Interviewer: The target is 4-hydroxy-4-methyl-2-oxoglutarate aldolase.

Target sequence: MTEHTQPQPTADLYDERGDALDSVSLQFQDLGGATRFAGPIRTIRCHRDNALVKQLLNTPGEGAVLVVDGARSLESALMGDMIAESAVANGWAGVIINGAIRDRAAIAELRLGVKALGSNPRKSAKDGAGEIDVPVSFGGVTFEPGGRLWADEDGILVEPASTASAHSSTARADGVTAPGAPTRG

Starting minibinder: DEYDFDDDYTDDELEYIITELFQAMRRLLDAYRASGYGSAGGSEAYREYLKVQAQFRAALKLLSARNDDD

Here is the predicted structure of the unmutated complex.
């Protein structure tokens, strides 16, 4: 594991790249044992169903950050300590949840970035509803799979969608992330 | 190539099946998204994705009737 590279503080990154990055305006709690983290973006959209979160974090993360749009629900947790432990074991850098977690005390001991709106001890369903690696939007920004983000105690900076497409592949950047499909299938 | 959930699977076998189905879903979704919109290959990949997704959700339902963890 190449952990000697620290992510740049977001304030310093903003000073360097200014308005080239999107800044998330939604406020999160830092609930993990790492408060500064960065990496490629993976996404899930789900509502009170965490089966996809569990499954994806049980695959190799390769330093990625999973961004979960839980529709801002604080009614049930999308991640507990066992799923977070799996994320650490699989090399994920962090998880950002537009929603709730549980097992805060245990998660705070893990070397994992965790931002969430709050916590609720109620667990979510595991019916498998939701979508994987789709663009998700909250806090005034869009998180594109394959883009990059940087997070710390000050907040979250995100590559704009056009920059994310350029990084993923110049030959397919404009066709892959936004095919002509009008909806999620 | 599909799972018959009338069979008597153990919890460990269901966990393995769920993992395999999730990986298949991801591959099919990637194939759909890489296809040209409205292409025959894209439509076939998406129809297959829906079949595998249904199996994934069925396996999850069987496992949650026995137990589930966060």
């Amino acid at each position: 594991m190449t952990e000697h590279t620290q992510p740049q503080p977001t304030a310093d990154l903003y000073d360097e790249r200014g308005d080239a990055l999107d800044s998330v305006s939604l406020q999160f709690q830092d609930l993990g044992g790492a408060t500064r983290f960065a990496g490629p973006i993976r996404t899930i959209r789900c509502h009170r169903d965490n089966a996809l979160v569990k499954q994806l974090l049980n695959t190799p993360g390769e330093g990625a950050v999973l961004v979960v749009d839980g529709a801002r629900s604080l009614e049930s947790a999308l991640m507990g300590d066992m799923i977070a432990e799996s994320a650490v074991a699989n090399g994920w850098a962090g998880v950002i949840i537009n929603g709730a977690i549980r097992d805060r005390a245990a998660i705070a001991e893990l070397r994992l970035g965790v931002k969430a709106l709050g916590s609720n001890p109620r667990k979510s369903a595991k019916d498998g509803a939701g979508e994987i690696d789709v663009p998700v939007s909250f806090g005034g920004v869009t998180f594109e799979p394959g883009g990059r983000l940087w997070a710390d105690e000050d907040g979250i900076l995100v590559e704009p969608a056009s920059t994310a497409s350029a990084h993923s592949s110049t030959a397919r950047a404009d066709g892959v992330t936004a095919p002509g499909a009008p909806t999620r299938g | 190539d599909e799972y018959d959930f009338d069979d008597d699977y153990t919890d460990d076998e269901l966990e393995y099946i769920i993992t395999e189905l999730f990986q298949a879903m991801r591959r099919l979704l990637d194939a759909y998204r890489a296809s040209g919109y409205g292409s025959a290959g894209g439509s076939e990949a998406y129809r297959e994705y829906l079949k595998v997704q249904a199996q994934f959700r069925a396996a999850l339902k069987l496992l949650s009737a026995r137990n589930d963890d966060d």

Designer: Every structure and outcome here is a computed prediction, with nothing measured in a lab.

Interviewer: What does the first trial, F56D+R57G in the binder's second helix, do?

Designer: Predicted binding is sharply reduced. In the starting design, our baseline, F56 rests against the target's L52 and Q55, while R57 hydrogen-bonds to the target's D127 backbone and lies along G128 and A129. The variant cannot be placed reliably. Aspartate and glycine probably cover too little surface, and glycine may also loosen the helix.

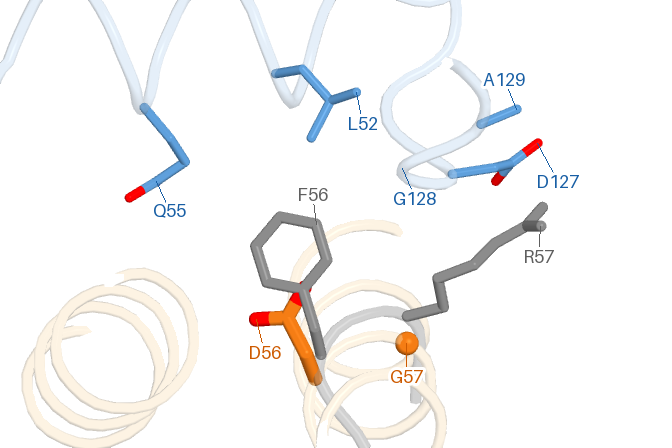
F56D+R57G overlaid on the earlier pose, with old side chains gray, new ones orange, and target L52, Q55 and D127 to A129 blue. Dashes in these pictures mark polar contacts in a single prediction; the text follows the consensus of the predictions, so the two can differ.

Interviewer: And E15V+M25I, in the first helix?

Designer: That variant is far less likely to bind, by the model, and has no dependable pose. E15 only grazes the target's K54, and M25 its I132, so the contacts don't explain the drop. Valine and isoleucine both branch near the backbone and may suit the helix less well.

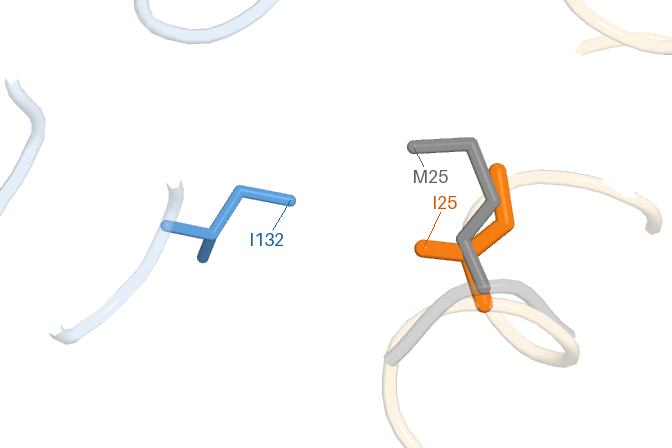
M25I overlaid on the earlier pose, beside target I132.

Interviewer: What about F22S+D70S?

Designer: Predicted affinity falls steeply, and the placement becomes uncertain. F22, in the first helix, nestles among the target's L52, Q55, L56, T59 and I132, a mostly nonpolar patch that serine is too small to fill. The tail's D70 touches the target's K123 and forms a salt bridge with K126, which needs its charge. Either loss could matter.

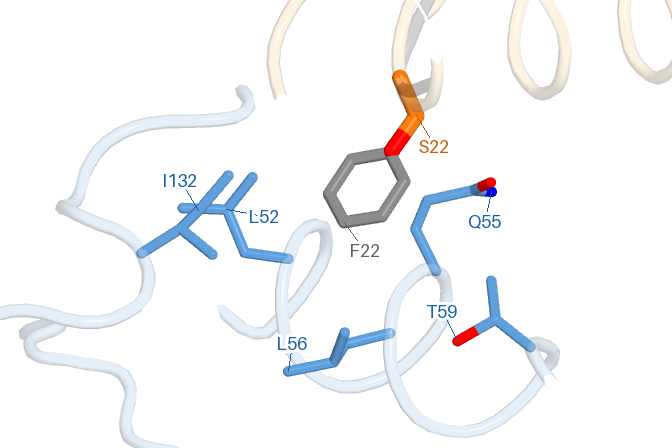
F22S overlaid on the earlier pose, among target L52, Q55, L56, T59 and I132.

Interviewer: How does F22L+R57H fare?

Designer: It is predicted to bind much more weakly, in a different pose. Leucine keeps the target's Q55, L56 and T59 but misses L52 and I132. Histidine loses the bond to the target's D127 backbone and merely skims L52, G128 and G130. Both replacements may lack the reach of the originals.

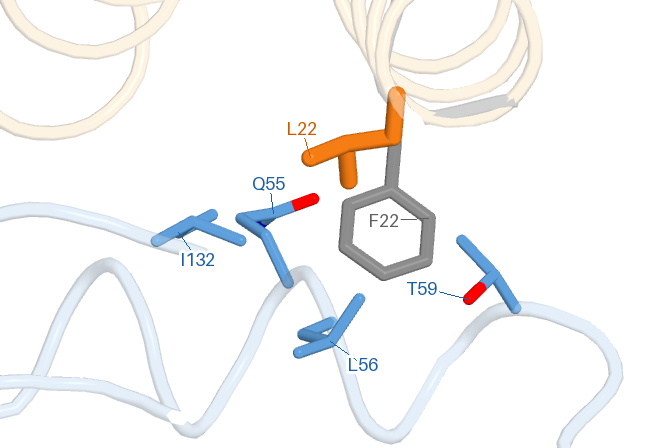
F22L with the old binder overlaid on the new pose, near target Q55, L56, T59 and I132.

Interviewer: What happens with F22W+Y32I?

Designer: Predicted binding is greatly reduced, with no trustworthy placement. Tryptophan may be too bulky for the patch that phenylalanine fits. Y32, also in the first helix, has no lasting hold on the target, but replacing it could still affect the binder's fold.

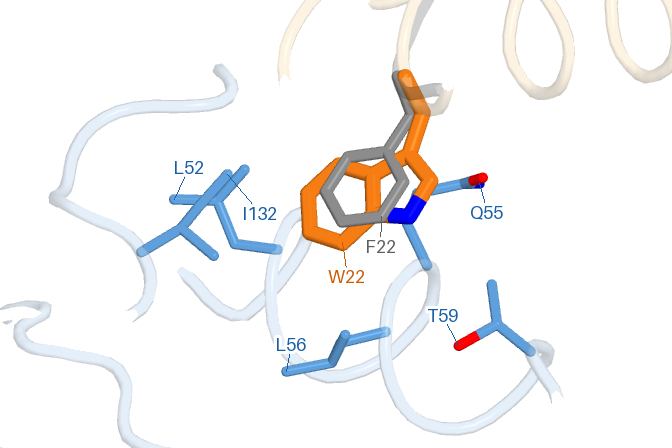
F22W overlaid on the earlier pose, among target L52, Q55, L56, T59 and I132.

Interviewer: And R26K+L60E, one swap in each helix?

Designer: The model makes this one much less likely to bind and cannot settle on a pose. R26 sits near the target's R42, and lysine preserves that pairing of positive charges. L60 leans on the target's A51, where a charged glutamate may be unwelcome.

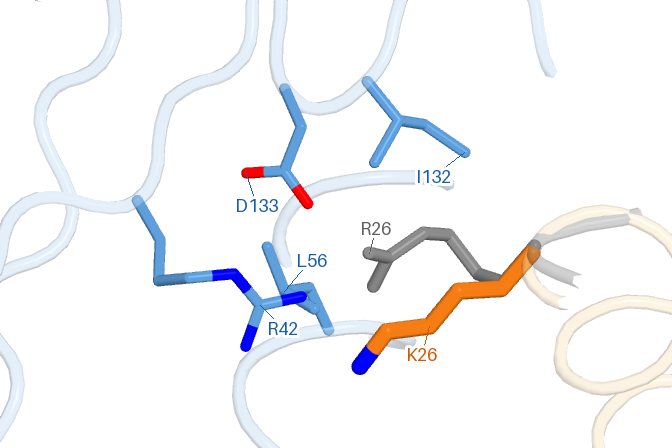
R26K overlaid on the earlier pose, near target R42, L56, I132 and D133.

Interviewer: What does R33K+F56Y do?

Designer: Predicted affinity falls a long way. In the first helix, R33 hydrogen-bonds to the backbone of the target's I132 and D133, whereas lysine pairs with the target's E62. Tyrosine keeps the target's L52 and Q55 and adds a hydrogen bond to Q55. But the binder shifts, pulling its F22 off target L52 and its L60 off target A51. The new polar contacts apparently don't compensate.

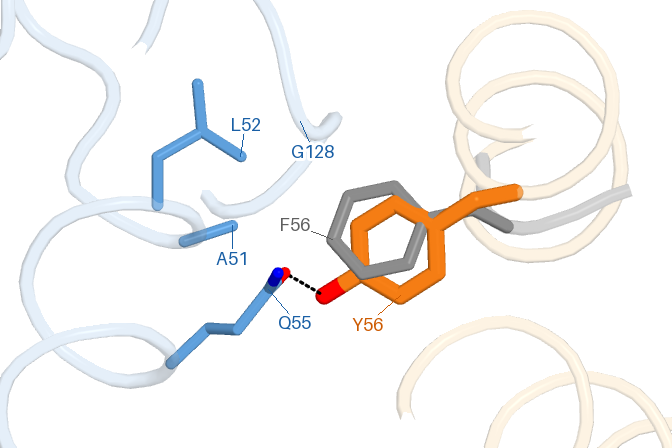
F56Y beside target A51, L52, Q55 and G128.

Interviewer: How about R26I+D69Y?

Designer: This pair is predicted to bind more tightly and becomes the baseline. Isoleucine removes the positive charge near the target's R42 and settles against its I132, plausibly trading repulsion for nonpolar contact. In the tail, D69 has no regular partner, and tyrosine just brushes the target's K123. The contacts point toward position 26, though the swaps aren't separated.

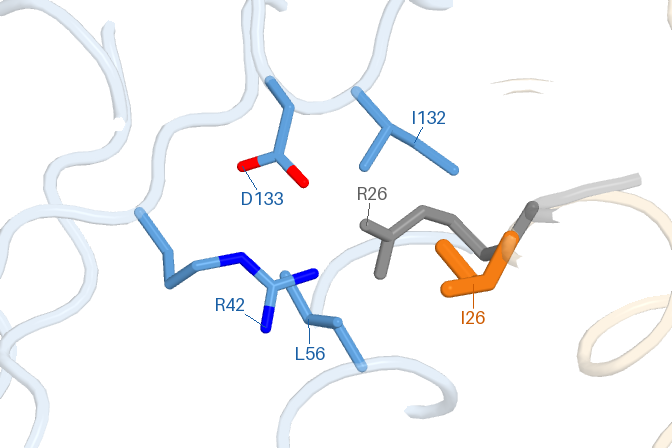
R26I near target R42, L56, I132 and D133.

Interviewer: What comes of L29Q+L60S?

Designer: Predicted binding is improved, so both swaps carry forward. In the first helix, L29 lies against the target's I132, and glutamine hydrogen-bonds to that residue's backbone instead. Serine trades L60's contact with the target's A51 and D127 for a bond to the K126 backbone. The pose shifts, and the binder's Q53 now bonds to the backbone of target G128 and G130. This loop seems to suit polar partners, even though the binder's D30 ends up near the target's similarly charged D133.

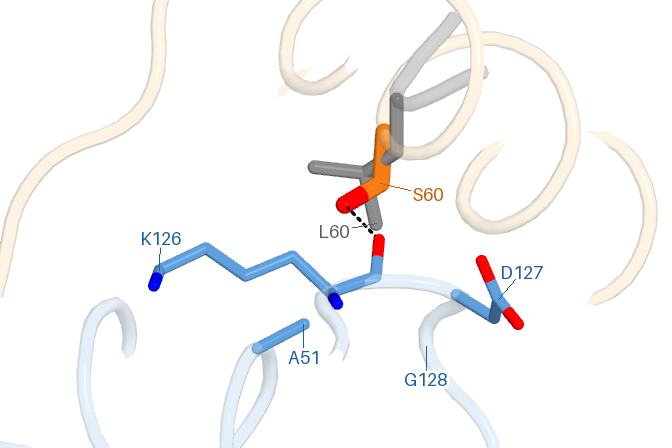
L60S near target A51, K126, D127 and G128.

Interviewer: And R33G+F56M?

Designer: Predicted affinity drops sharply. R33 now rests on the target's P145, and glycine gives that up. F56 spans the target's A51, L52, Q55 and G128, while methionine keeps only L52, suggesting that a broad ring covers this surface better than a flexible chain. The binder's tail also loses its hold on target K126 and M82.

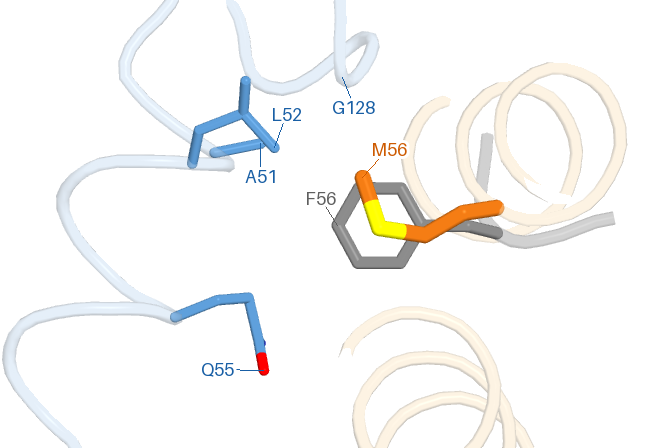
F56M beside target A51, L52, Q55 and G128.

Interviewer: What about I26R+A34K?

Designer: It is predicted to bind more weakly. In this baseline, I26 lightly touches the target's R42 and L56. Arginine reaches the target's I132 and forms a salt bridge with D133, but puts positive charge back beside R42. The binder's Q53 also loses both backbone bonds. Position 34, in the first helix, stays clear of the target either way. This fits the idea that 26 is better uncharged.

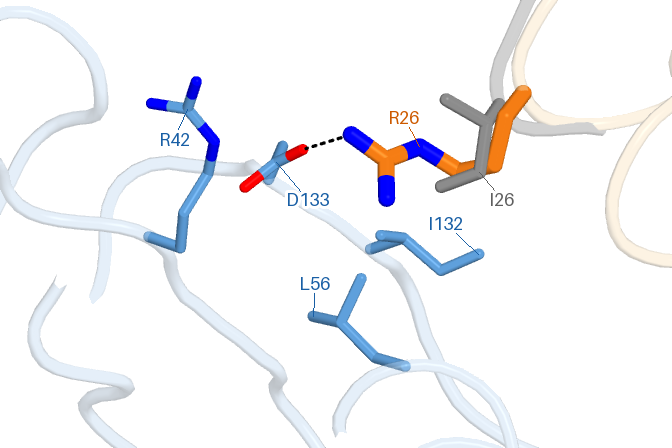
I26R near target R42, L56, I132 and D133.

Interviewer: How does I18M+R57L turn out?

Designer: Binding is far less likely, by the model, and no reliable pose emerges. I18, in the first helix, sits against the target's Q55, and methionine may fit there differently. Leucine's side chain cannot reproduce R57's hydrogen bond to the target's D127 backbone, a plausible cost.

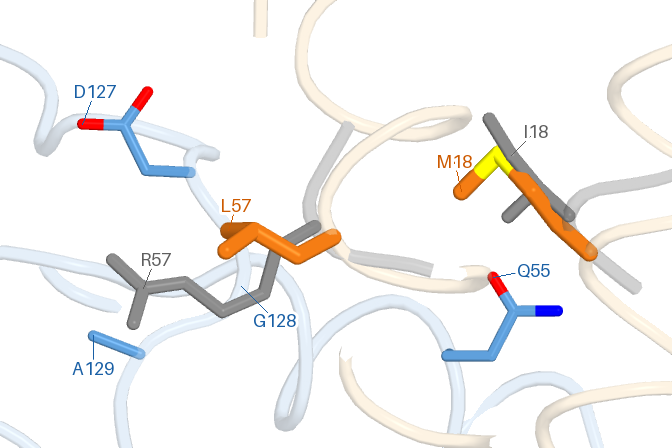
I18M+R57L overlaid on the earlier pose, with target Q55, D127, G128 and A129.

Interviewer: And F56K+S60G?

Designer: Predicted binding is heavily reduced. Lysine hydrogen-bonds to the target's Q55 but gives up the ring's broad contact, and glycine loses serine's bond to the target's K126 backbone. The binder's I18 also leaves target Q55. Its Y37 and Y49 find new contacts around target E131, I132 and P135, apparently too little in exchange.

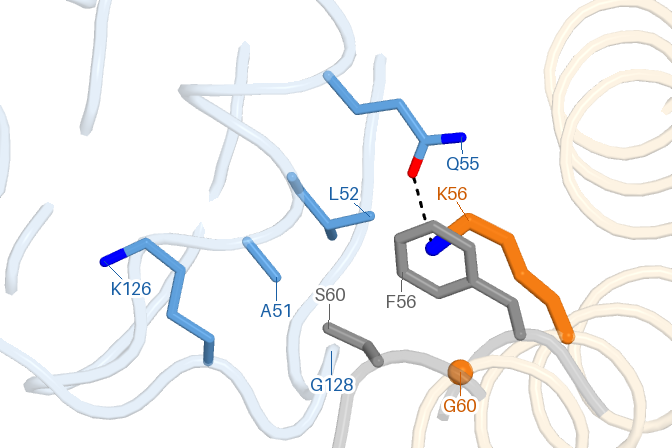
F56K+S60G near target A51, L52, Q55, K126 and G128.

Interviewer: What does R33K+Y46L do?

Designer: Predicted affinity falls. Lysine leaves R33's place on the target's P145 and only skims D133. Position 46, in the second helix, has no consistent target contact before or after. The binder's E15 gains a salt bridge with target K54, but its Q53 loses both backbone bonds. Keeping the charge at 33 may not be enough, though Y46L could contribute.

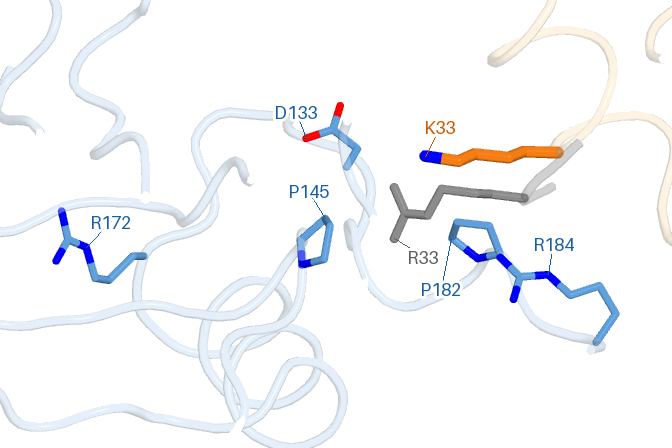
R33K near target D133, P145, R172, P182 and R184.

Interviewer: What happens with T19A+Y32R?

Designer: The design is predicted to bind more tightly, making it the new baseline. Y32 only grazes the target's A178 and P179, whereas arginine forms a salt bridge with its E131. The binder's Q29 and Y46 also hydrogen-bond to E131, and its Y37 meets target P135, although its S60 loses the bond to target K126. Position 19 just brushes the target's Q55 either way. The network around E131 is the likeliest reason, though alanine may also steady the first helix.

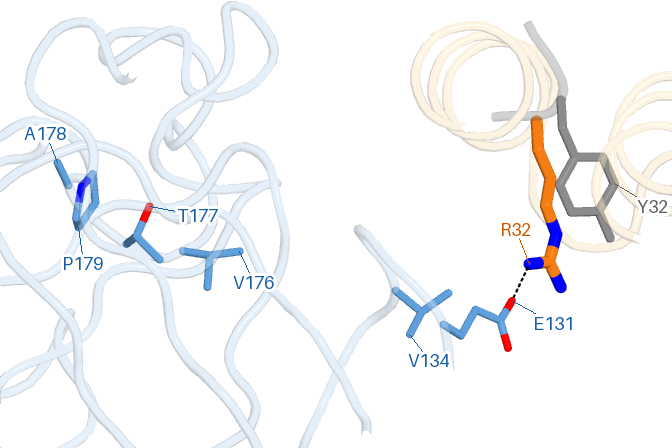
Y32R near target E131, V134 and V176 to P179.

Interviewer: And F56T+D68W?

Designer: Predicted binding is reduced. Threonine hardly reaches the target's Q55 and leaves the rest of the ring's patch uncovered. In the tail, tryptophan gives up D68's salt bridge with target K123 and finds no replacement. The binder's I18 also loses target Q55, and its D70 loses a salt bridge with target R102. Lost coverage and lost charge may both count.

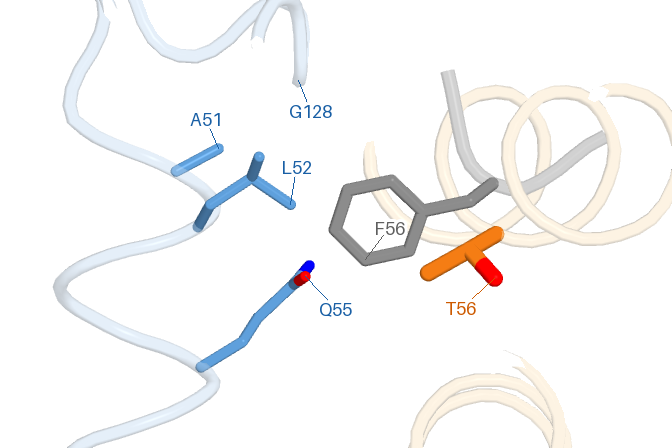
F56T beside target A51, L52, Q55 and G128.

Interviewer: How about A40E+K61R, both in the second helix?

Designer: Predicted binding is essentially unchanged, so the baseline stays. Arginine keeps K61's contact with the target's D127 and adds a salt bridge, while position 40 remains out of contact. The binder's Y37 slips off target P135. That may offset the gain, or an exposed salt bridge may simply be worth little.

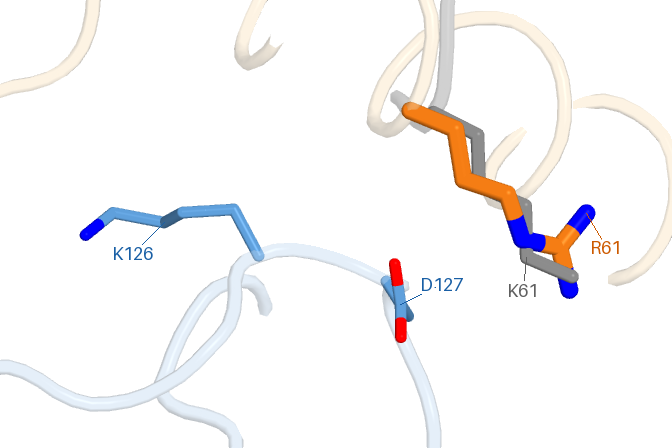
K61R beside target K126 and D127.

Interviewer: What does R57W+Y69E do?

Designer: It is predicted to bind far more weakly. Tryptophan still lies along the target's G128 and A129, but bonds to the G128 backbone and loses D127. Glutamate drops Y69's faint contact with target K123. The binder's I26 also leaves target I132, and its D70 leaves target R102. The rigid ring may seat the binder less well than arginine does.

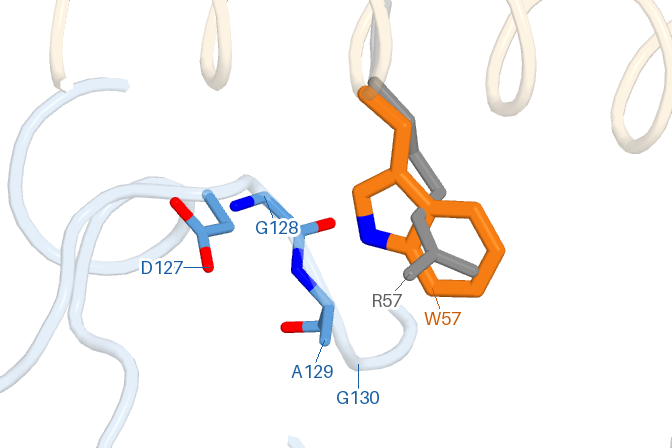
R57W with the old binder overlaid on the new pose, beside target D127 to G130.

Interviewer: Which design comes out best overall?

Designer: The one carrying R26I+D69Y, L29Q+L60S and T19A+Y32R. It is predicted to bind much more tightly than the start, with a confidently modelled interface.

Final sequence: DEYDFDDDYTDDELEYIIAELFQAMIRLQDARRASGYGSAGGSEAYREYLKVQAQFRAASKLLSARNDYD

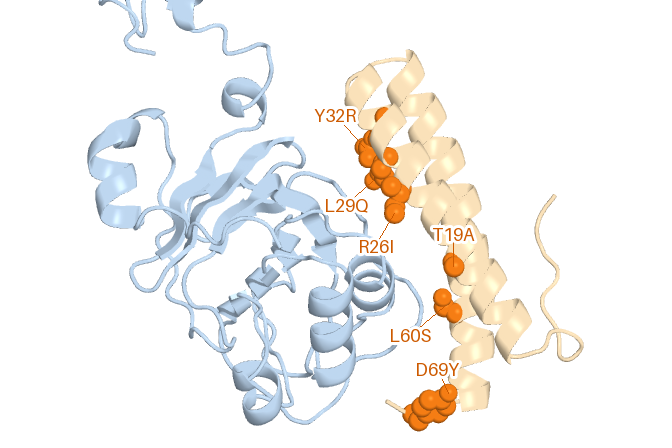
The whole final complex, with the target pale blue, the binder pale orange and side chains that differ from the start as orange spheres.

Interviewer: So what does this target want from a binder?

Designer: The predictions favor phenylalanine at binder positions 22 and 56, covering the target helix around L52 and Q55, with I18 alongside. They favor an uncharged, nonpolar residue at 26, against target I132 and near R42.

Along the target's D127 to I132 loop, they favor polar side chains that reach its backbone: the binder's R57, Q53, Y49 and Q29. The binder's R32, Q29 and Y46 surround the target's acidic E131, and its R33 rests on target P145. In the tail, acidic D68 and D70 meet the target's basic K123, R102 and K126.

The predictions argue against replacing either phenylalanine, R33 or R57, against positive charge at 26, and against stripping the tail's acids at 68 and 70. An added hydrogen bond or salt bridge does not assure a predicted gain, especially when other contacts slip. Because every trial pairs two swaps, each single-position preference remains an inference.